Scientist: The target is a MafI family immunity protein from Actinomycetes, possibly just one domain of it: MEPDYFMWVAAELRELASRLRGRLSDSAERLVEEYVSVNELGLALESLVDALAEAEQPVSADERATMLALANPMGLQDEVTRALAFCPLP

The starting antibody Fv, numbered sequentially along each chain, is: VH: QVQLVESGGGVVQPGRSLRLSCAASGFTFSSSFMHWVRQTTGKGLEWVAIISSDGDDTYYADSVKGRLTISRDNSKNTLYLQMNSLRVEDTALYYCARTPLLLTPSSDEKAIWGQGTMVTVSS VL: DIQMTQSPSTLSASVGDRVTITCRASQSVYDLLAWYQQKPGKAPNLLIYKASTLESGVPSRFSGSGSGTEFTLTISSLQPDDFATYYCQQFFSSFTFGQGTRVEIK

Co-folded model of the target and the binder:
């Protein structure tokens, strides 16, 4: 099967969630994967950053760059920026 | 300053191998999808391969599948192209690139190309 | 693979002319299309991303339009610096380029 743009976005989103293991609750991890599995990539990203913001989890500069890159094709740049304002740097 | 620098090109006989390298600096390499793209006067630009930011997912143009392998070492900020079983039609200027797959319009996430490294396959 | 067909292959124009280059995809690529400018001996330079978004630092005389299968790059008033070869590239699948359009001085 030839991969398309959305499959690459989903792969990057899953990798990001894996790197954040331990900073996300088990329920947040399940919700993110559930959204990715049904191709609701925007809801997956929002759920991920909202969970980090609610818990005020540290997010590195590299991770922020990845989250903002993922936000662009989904039109979520403002939402991700606002959530990341609650996350300290490590 | 944002930079990609390719190396490892040369003149080789058909059936031989080469390994190209691409050194990255000035941006977060480990968060970027990376590509190899090649160019000839006869065919113009031709996409060769893509690799995900962590290196776990790769995809290749049909013309190179099974012969060329893209890889990366994020600890060294380096992208690679292993080229096996080279053919005359693989003769090209090879670029590494960060292209707009996940690009944003922000100044920190621009498309970046190297200057290329020449591979010539001839008997 | 998705085929990308540019037209024209070569275009002769004078400074001040309005220049239009088209790119047609063999299937829908949504808005996932970029335009590049390339001068001899240089790497391609991104002009437009997502069909119509101008890359920072690119002069406003460049614009892009289209979606689905048909896309247009327009230079509203050609300048000496714009004599170059232009390529489209789709980013939906297999990342194929058009064959290029060379814009040369009349």

Colleague: All structures and binding effects here are model predictions, and experiments might show something different.

Scientist: What does T to I at heavy position 104 do?

Colleague: It ranks about the same, so the working design stays. In CDR-H3, threonine only grazes target L68, A69 and N72. Isoleucine settles against N72, apparently to little benefit.

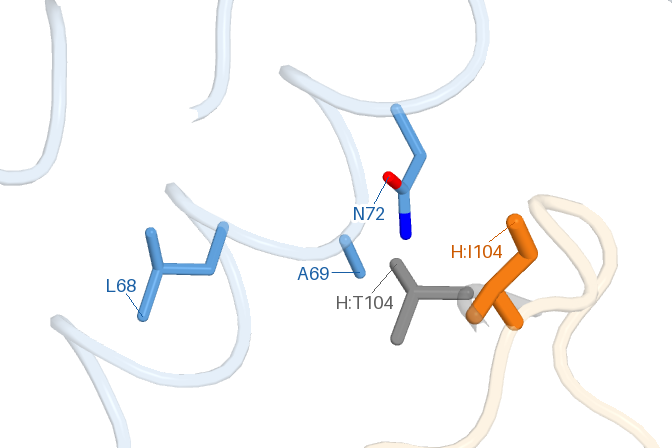
Heavy T to I at position 104, with the old side chain gray, the new one orange and target L68, A69 and N72 blue. Only one of the repeated predictions is pictured each time, with dashes for its possible hydrogen bonds; the description keeps to bonds found in a majority of the models.

Scientist: And Y to W at heavy position 59?

Colleague: That is a much poorer predicted binder, and we keep tyrosine. This CDR-H2 residue rests against target E2, P3 and W8. The variant has no reliable pose, but the larger ring may not fit there.

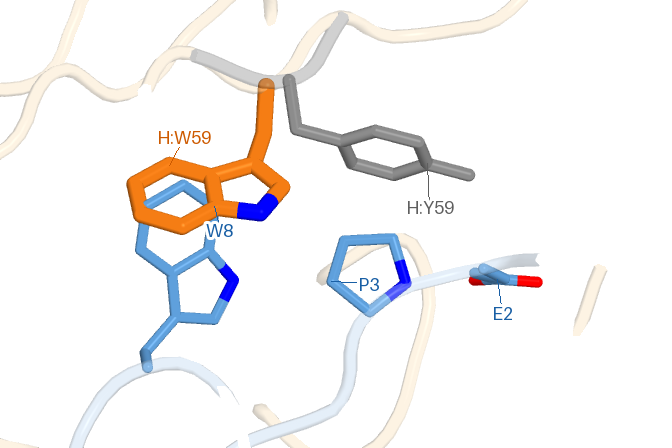
Heavy Y to W at position 59, overlaid on the earlier pose, with target E2, P3 and W8.

Scientist: How about L to M at light position 32?

Colleague: It ranks lower and is dropped. Leucine in CDR-L1 lies against target Y5. Methionine leaves the placement uncertain; perhaps its flexible chain supports that ring less well.

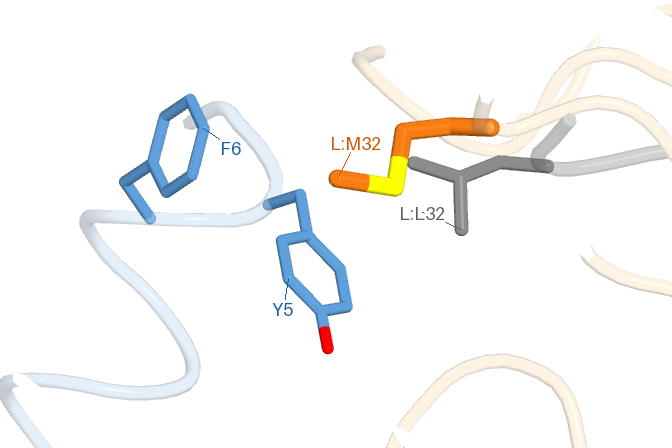
Light L to M at position 32, with target Y5 and F6.

Scientist: What about L to Y at heavy position 103 with F to W at light position 92?

Colleague: The pair ranks higher and becomes the working design. In CDR-L3, tryptophan keeps phenylalanine's packing on target D4 and F6 and its backbone hydrogen bond with Y5, while its broader ring also packs against Y5. Neither residue at heavy 103 touches the target consistently. This round cannot separate their contributions.

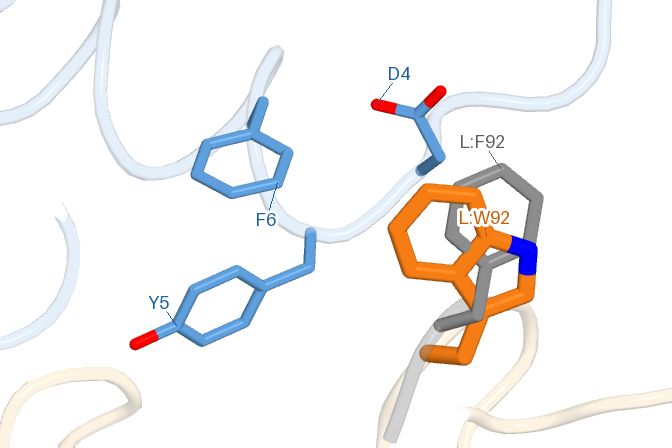
Light F to W at position 92, with target D4, Y5 and F6.

Scientist: Next, S to R at heavy position 52 and T to L at heavy position 58?

Colleague: Together they rank far lower and are discarded. Both original CDR-H2 residues just brush target W8. Larger side chains might crowd it, but without a dependable pose neither can be singled out.

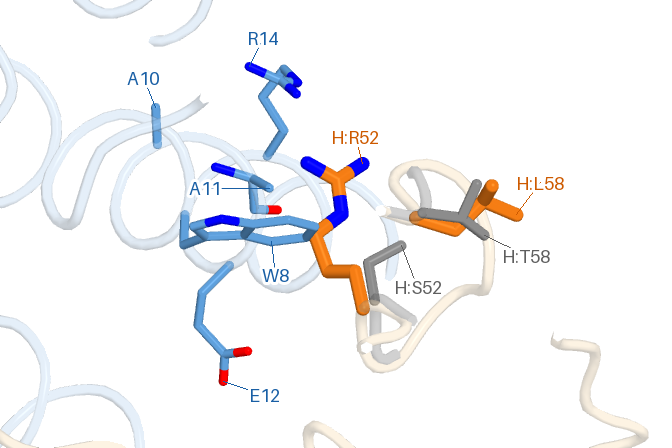
Heavy S to R at position 52 and T to L at position 58, overlaid on the earlier pose, near target W8, A11 and E12.

Scientist: What happens with F to L at heavy position 33?

Colleague: It is a much poorer predicted binder, so phenylalanine stays. That CDR-H1 ring sits against target W8 and E12. With leucine the complex is too uncertain to show why it suffers.

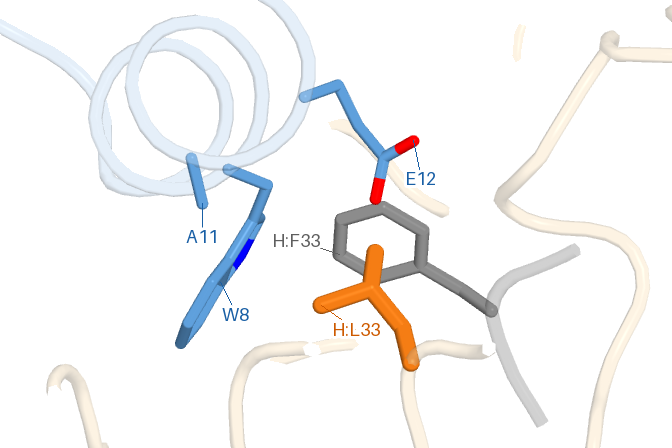
Heavy F to L at position 33, with target W8, A11 and E12.

Scientist: And T to D at heavy position 99?

Colleague: This ranks higher and is carried forward. Threonine makes no lasting contact, whereas aspartate touches target Y5 and hydrogen-bonds to it, plausibly because a carboxylate suits a tyrosine hydroxyl. Nearby in CDR-H3, heavy L101 switches its backbone hydrogen bond from target Y5 to N72.

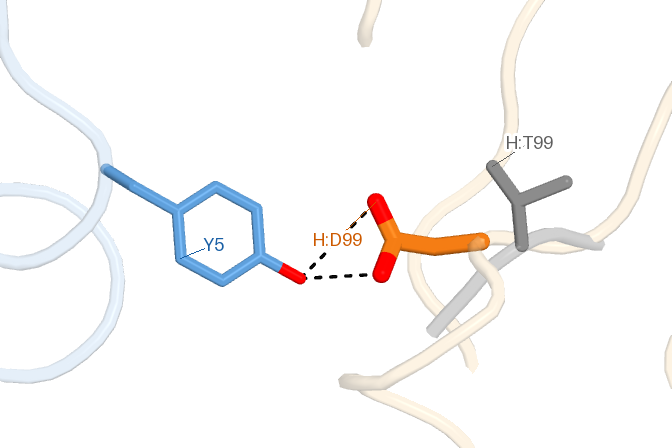
Heavy T to D at position 99, with the old binder overlaid on the new pose, beside target Y5.

Scientist: What if we revert Y to L at heavy position 103?

Colleague: It ranks far lower, so tyrosine remains. By now its backbone hydrogen-bonds to target N72, while the leucine variant has no trustworthy pose. Leucine has the same backbone, so the ring may act by shaping the loop.

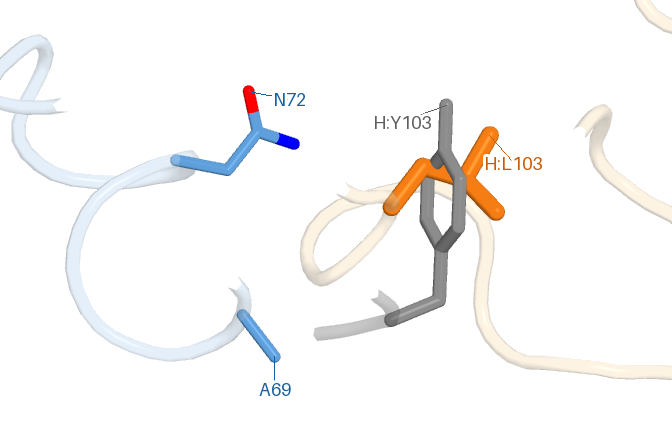
Heavy Y to L at position 103, with target A69 and N72.

Scientist: How does L to V at light position 32 fare?

Colleague: Valine gives a poorer predicted binder and is set aside. Leucine now reaches target Y5 and F6, but the shorter valine reaches only Y5. Given the methionine result, both length and shape seem to matter.

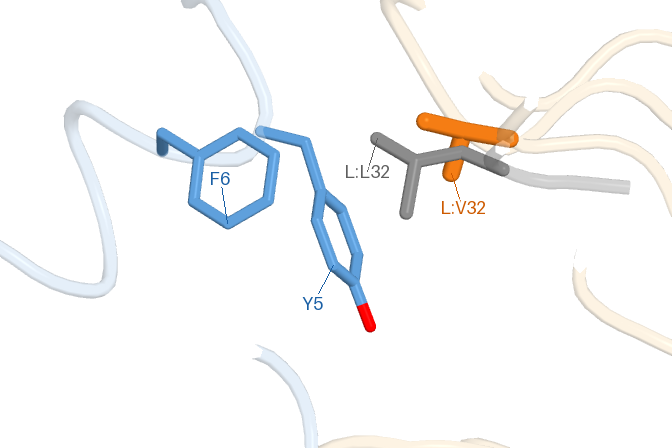
Light L to V at position 32, with target Y5 and F6.

Scientist: And P to I at heavy position 105?

Colleague: That ranks far lower, and we keep proline. It nestles against target L68 and N72, while isoleucine makes no stable contact. Heavy L101 also loses its hold on target N72 and P73, suggesting that proline's rigidity organizes CDR-H3.

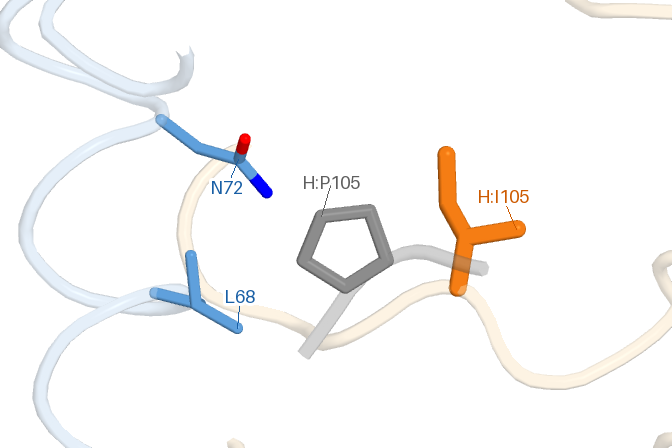
Heavy P to I at position 105, with target L68 and N72.

Scientist: What does F to L at heavy position 33 do on the current working design?

Colleague: This time it is a better predicted binder, and we adopt it. Leucine keeps the contacts with target W8 and E12, and new backbone hydrogen bonds link heavy S53 to target E12 and heavy L102 to target Y5. Only heavy D99 differs from the earlier attempt, so leucine's value appears to depend on it.

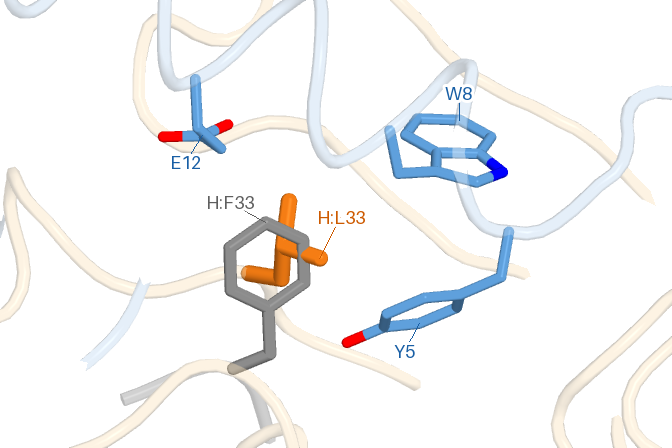
Heavy F to L at position 33, with target Y5, W8 and E12.

Scientist: What about L to I at heavy position 102?

Colleague: It ranks higher and joins the working design. Both residues bond to target Y5 through their backbone and pack against Y5, V9 and L70, but isoleucine trades P73 for A69. Its branching may fit this hydrophobic patch better. Elsewhere, the heavy S30 backbone gains a hydrogen bond to target R19.

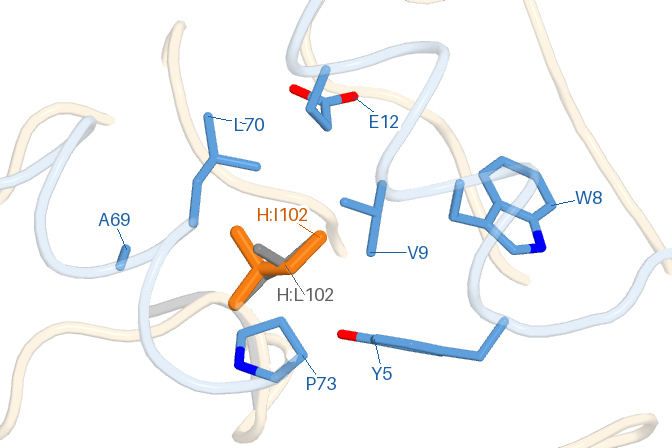
Heavy L to I at position 102, with target Y5, V9, A69, L70 and P73.

Scientist: Now I to F at heavy position 50 with S to N at heavy position 53?

Colleague: The result is a much poorer predicted binder, and neither mutation stays. Isoleucine leans on target W8, and serine hydrogen-bonds to E12 through both backbone and side chain. Added bulk could disturb either, but no convincing pose emerges.

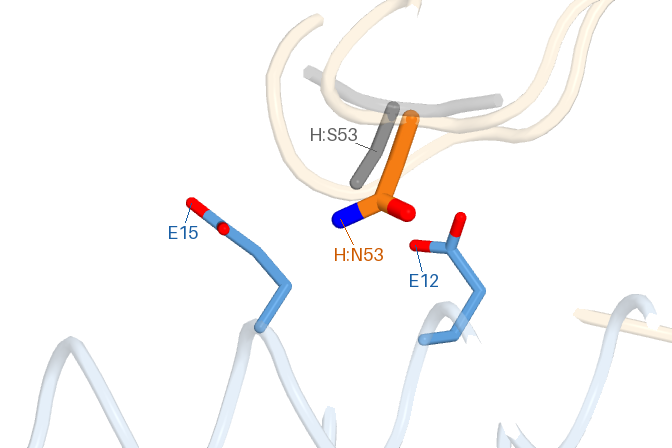
Heavy S to N at position 53, overlaid on the earlier pose, with target E12 and E15.

Scientist: And Y to L at heavy position 103 in this background?

Colleague: Again it ranks far lower and is rejected. Tyrosine only skims target A69 and N72, and leucine has no persistent contact. Yet hydrogen bonds from heavy D99 to target Y5 and heavy S31 to target T66 disappear, consistent with an indirect, structural role.

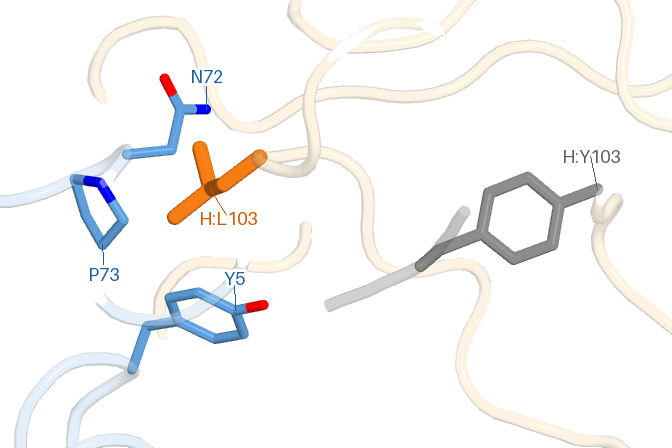
Heavy Y to L at position 103, with the old binder overlaid on the new pose, near target Y5, N72 and P73.

Scientist: What comes of S to K at heavy position 52?

Colleague: A much poorer predicted binder, so serine stays. Lysine extends serine's contact with target W8 to A11 and E12, but forms no salt bridge, and heavy S30 loses its bond to target R19. Confining a long, charged side chain here may be costly.

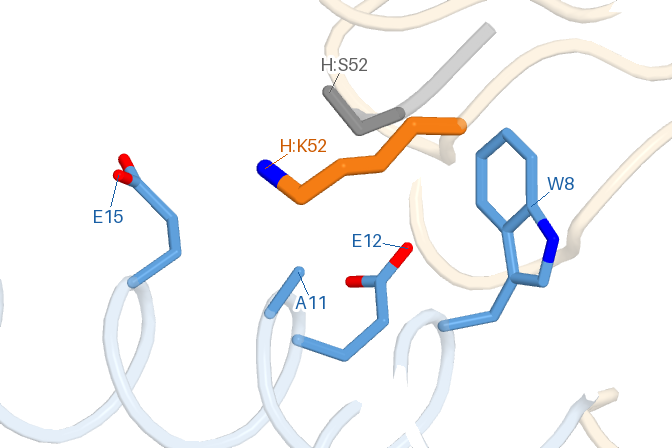
Heavy S to K at position 52, with target W8, A11, E12 and E15.

Scientist: How about T to Q at heavy position 28 and S to R at heavy position 53?

Colleague: They rank far lower and are left behind. Arginine keeps hydrogen bonding to target E12 and adds salt bridges with E12 and E15. However, glutamine gives up threonine's hydrogen bond to target D62, touching A65 instead, and heavy S30 and S31 lose their bonds to target R19. Those CDR-H1 losses may outweigh the charge pairing, though either mutation could be responsible.

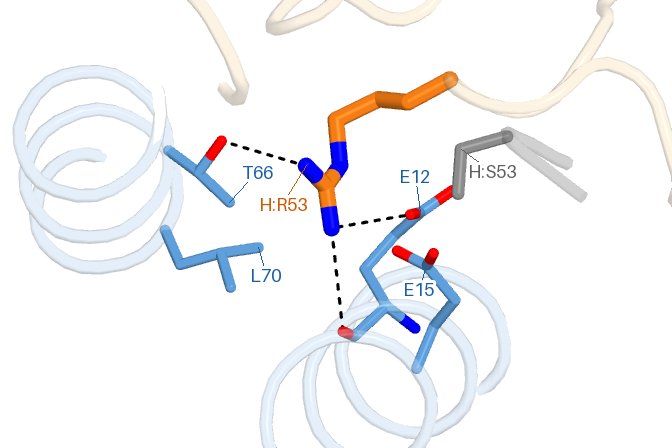
Heavy S to R at position 53, with target E12, E15, T66 and L70.

Scientist: And in the heavy chain, S to A at position 52, D to S at position 54, L to V at position 101 and T to M at position 104?

Colleague: That combination is a better predicted binder and becomes the working design. Alanine keeps the contact with target W8. Serine still touches target E15, without aspartate's likely charge repulsion. Valine retains target Y5, adding contact with P73 and a backbone hydrogen bond to N72. Methionine exchanges threonine's hydrogen bonds to the backbone of target A65 and A69 for packing against A65, L68 and A69. No single mutation can be credited.

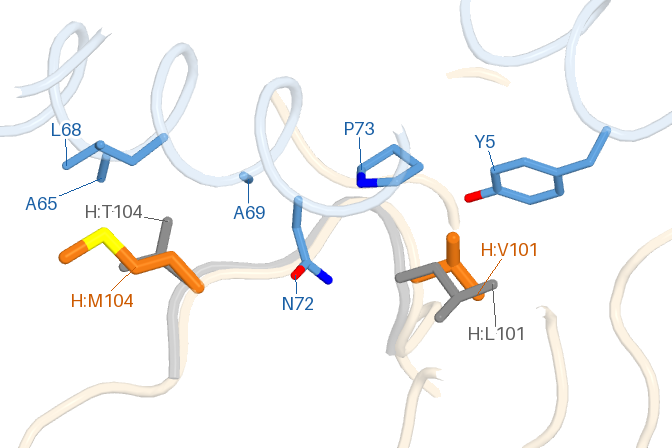
Heavy L to V at position 101 and T to M at position 104, with target Y5, A65, L68, A69, N72 and P73.

Scientist: Which design is best overall?

Colleague: This last one, which ranks far higher than the start and has a confidently predicted interface: VH: QVQLVESGGGVVQPGRSLRLSCAASGFTFSSSLMHWVRQTTGKGLEWVAIIASSGDDTYYADSVKGRLTISRDNSKNTLYLQMNSLRVEDTALYYCARDPVIYMPSSDEKAIWGQGTMVTVSS VL: DIQMTQSPSTLSASVGDRVTITCRASQSVYDLLAWYQQKPGKAPNLLIYKASTLESGVPSRFSGSGSGTEFTLTISSLQPDDFATYYCQQFWSSFTFGQGTRVEIK

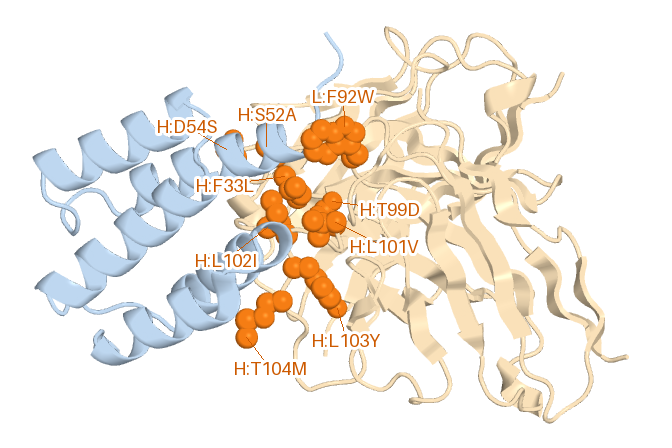
The final complex, target pale blue and binder pale orange, with side chains that differ from the start as orange spheres.

Scientist: So what does this target want from a binder?

Colleague: The predictions favor surrounding its Y5 and W8. Around Y5, they prefer aspartate at heavy 99, isoleucine at heavy 102 and leucine at light 32, with tryptophan at light 92 in the best design. Around W8, they favor isoleucine at heavy 50, a small residue at 52, tyrosine at 59 and, once D99 is present, leucine at 33.

Small hydroxyl-bearing residues at heavy 28, 31 and 53 supply hydrogen bonds to target D62, R19, T66 and E12, as light S93 and S94 do to E2. Heavy V101 and M104 offer nonpolar contact along the target helix from A65 to P73, and neutral heavy S54 sits beside acidic E15.

The predictions argue against replacing heavy Y103 or P105, which seem to shape CDR-H3, and against bulky CDR-H2 substitutions, even positive ones facing the target's glutamates.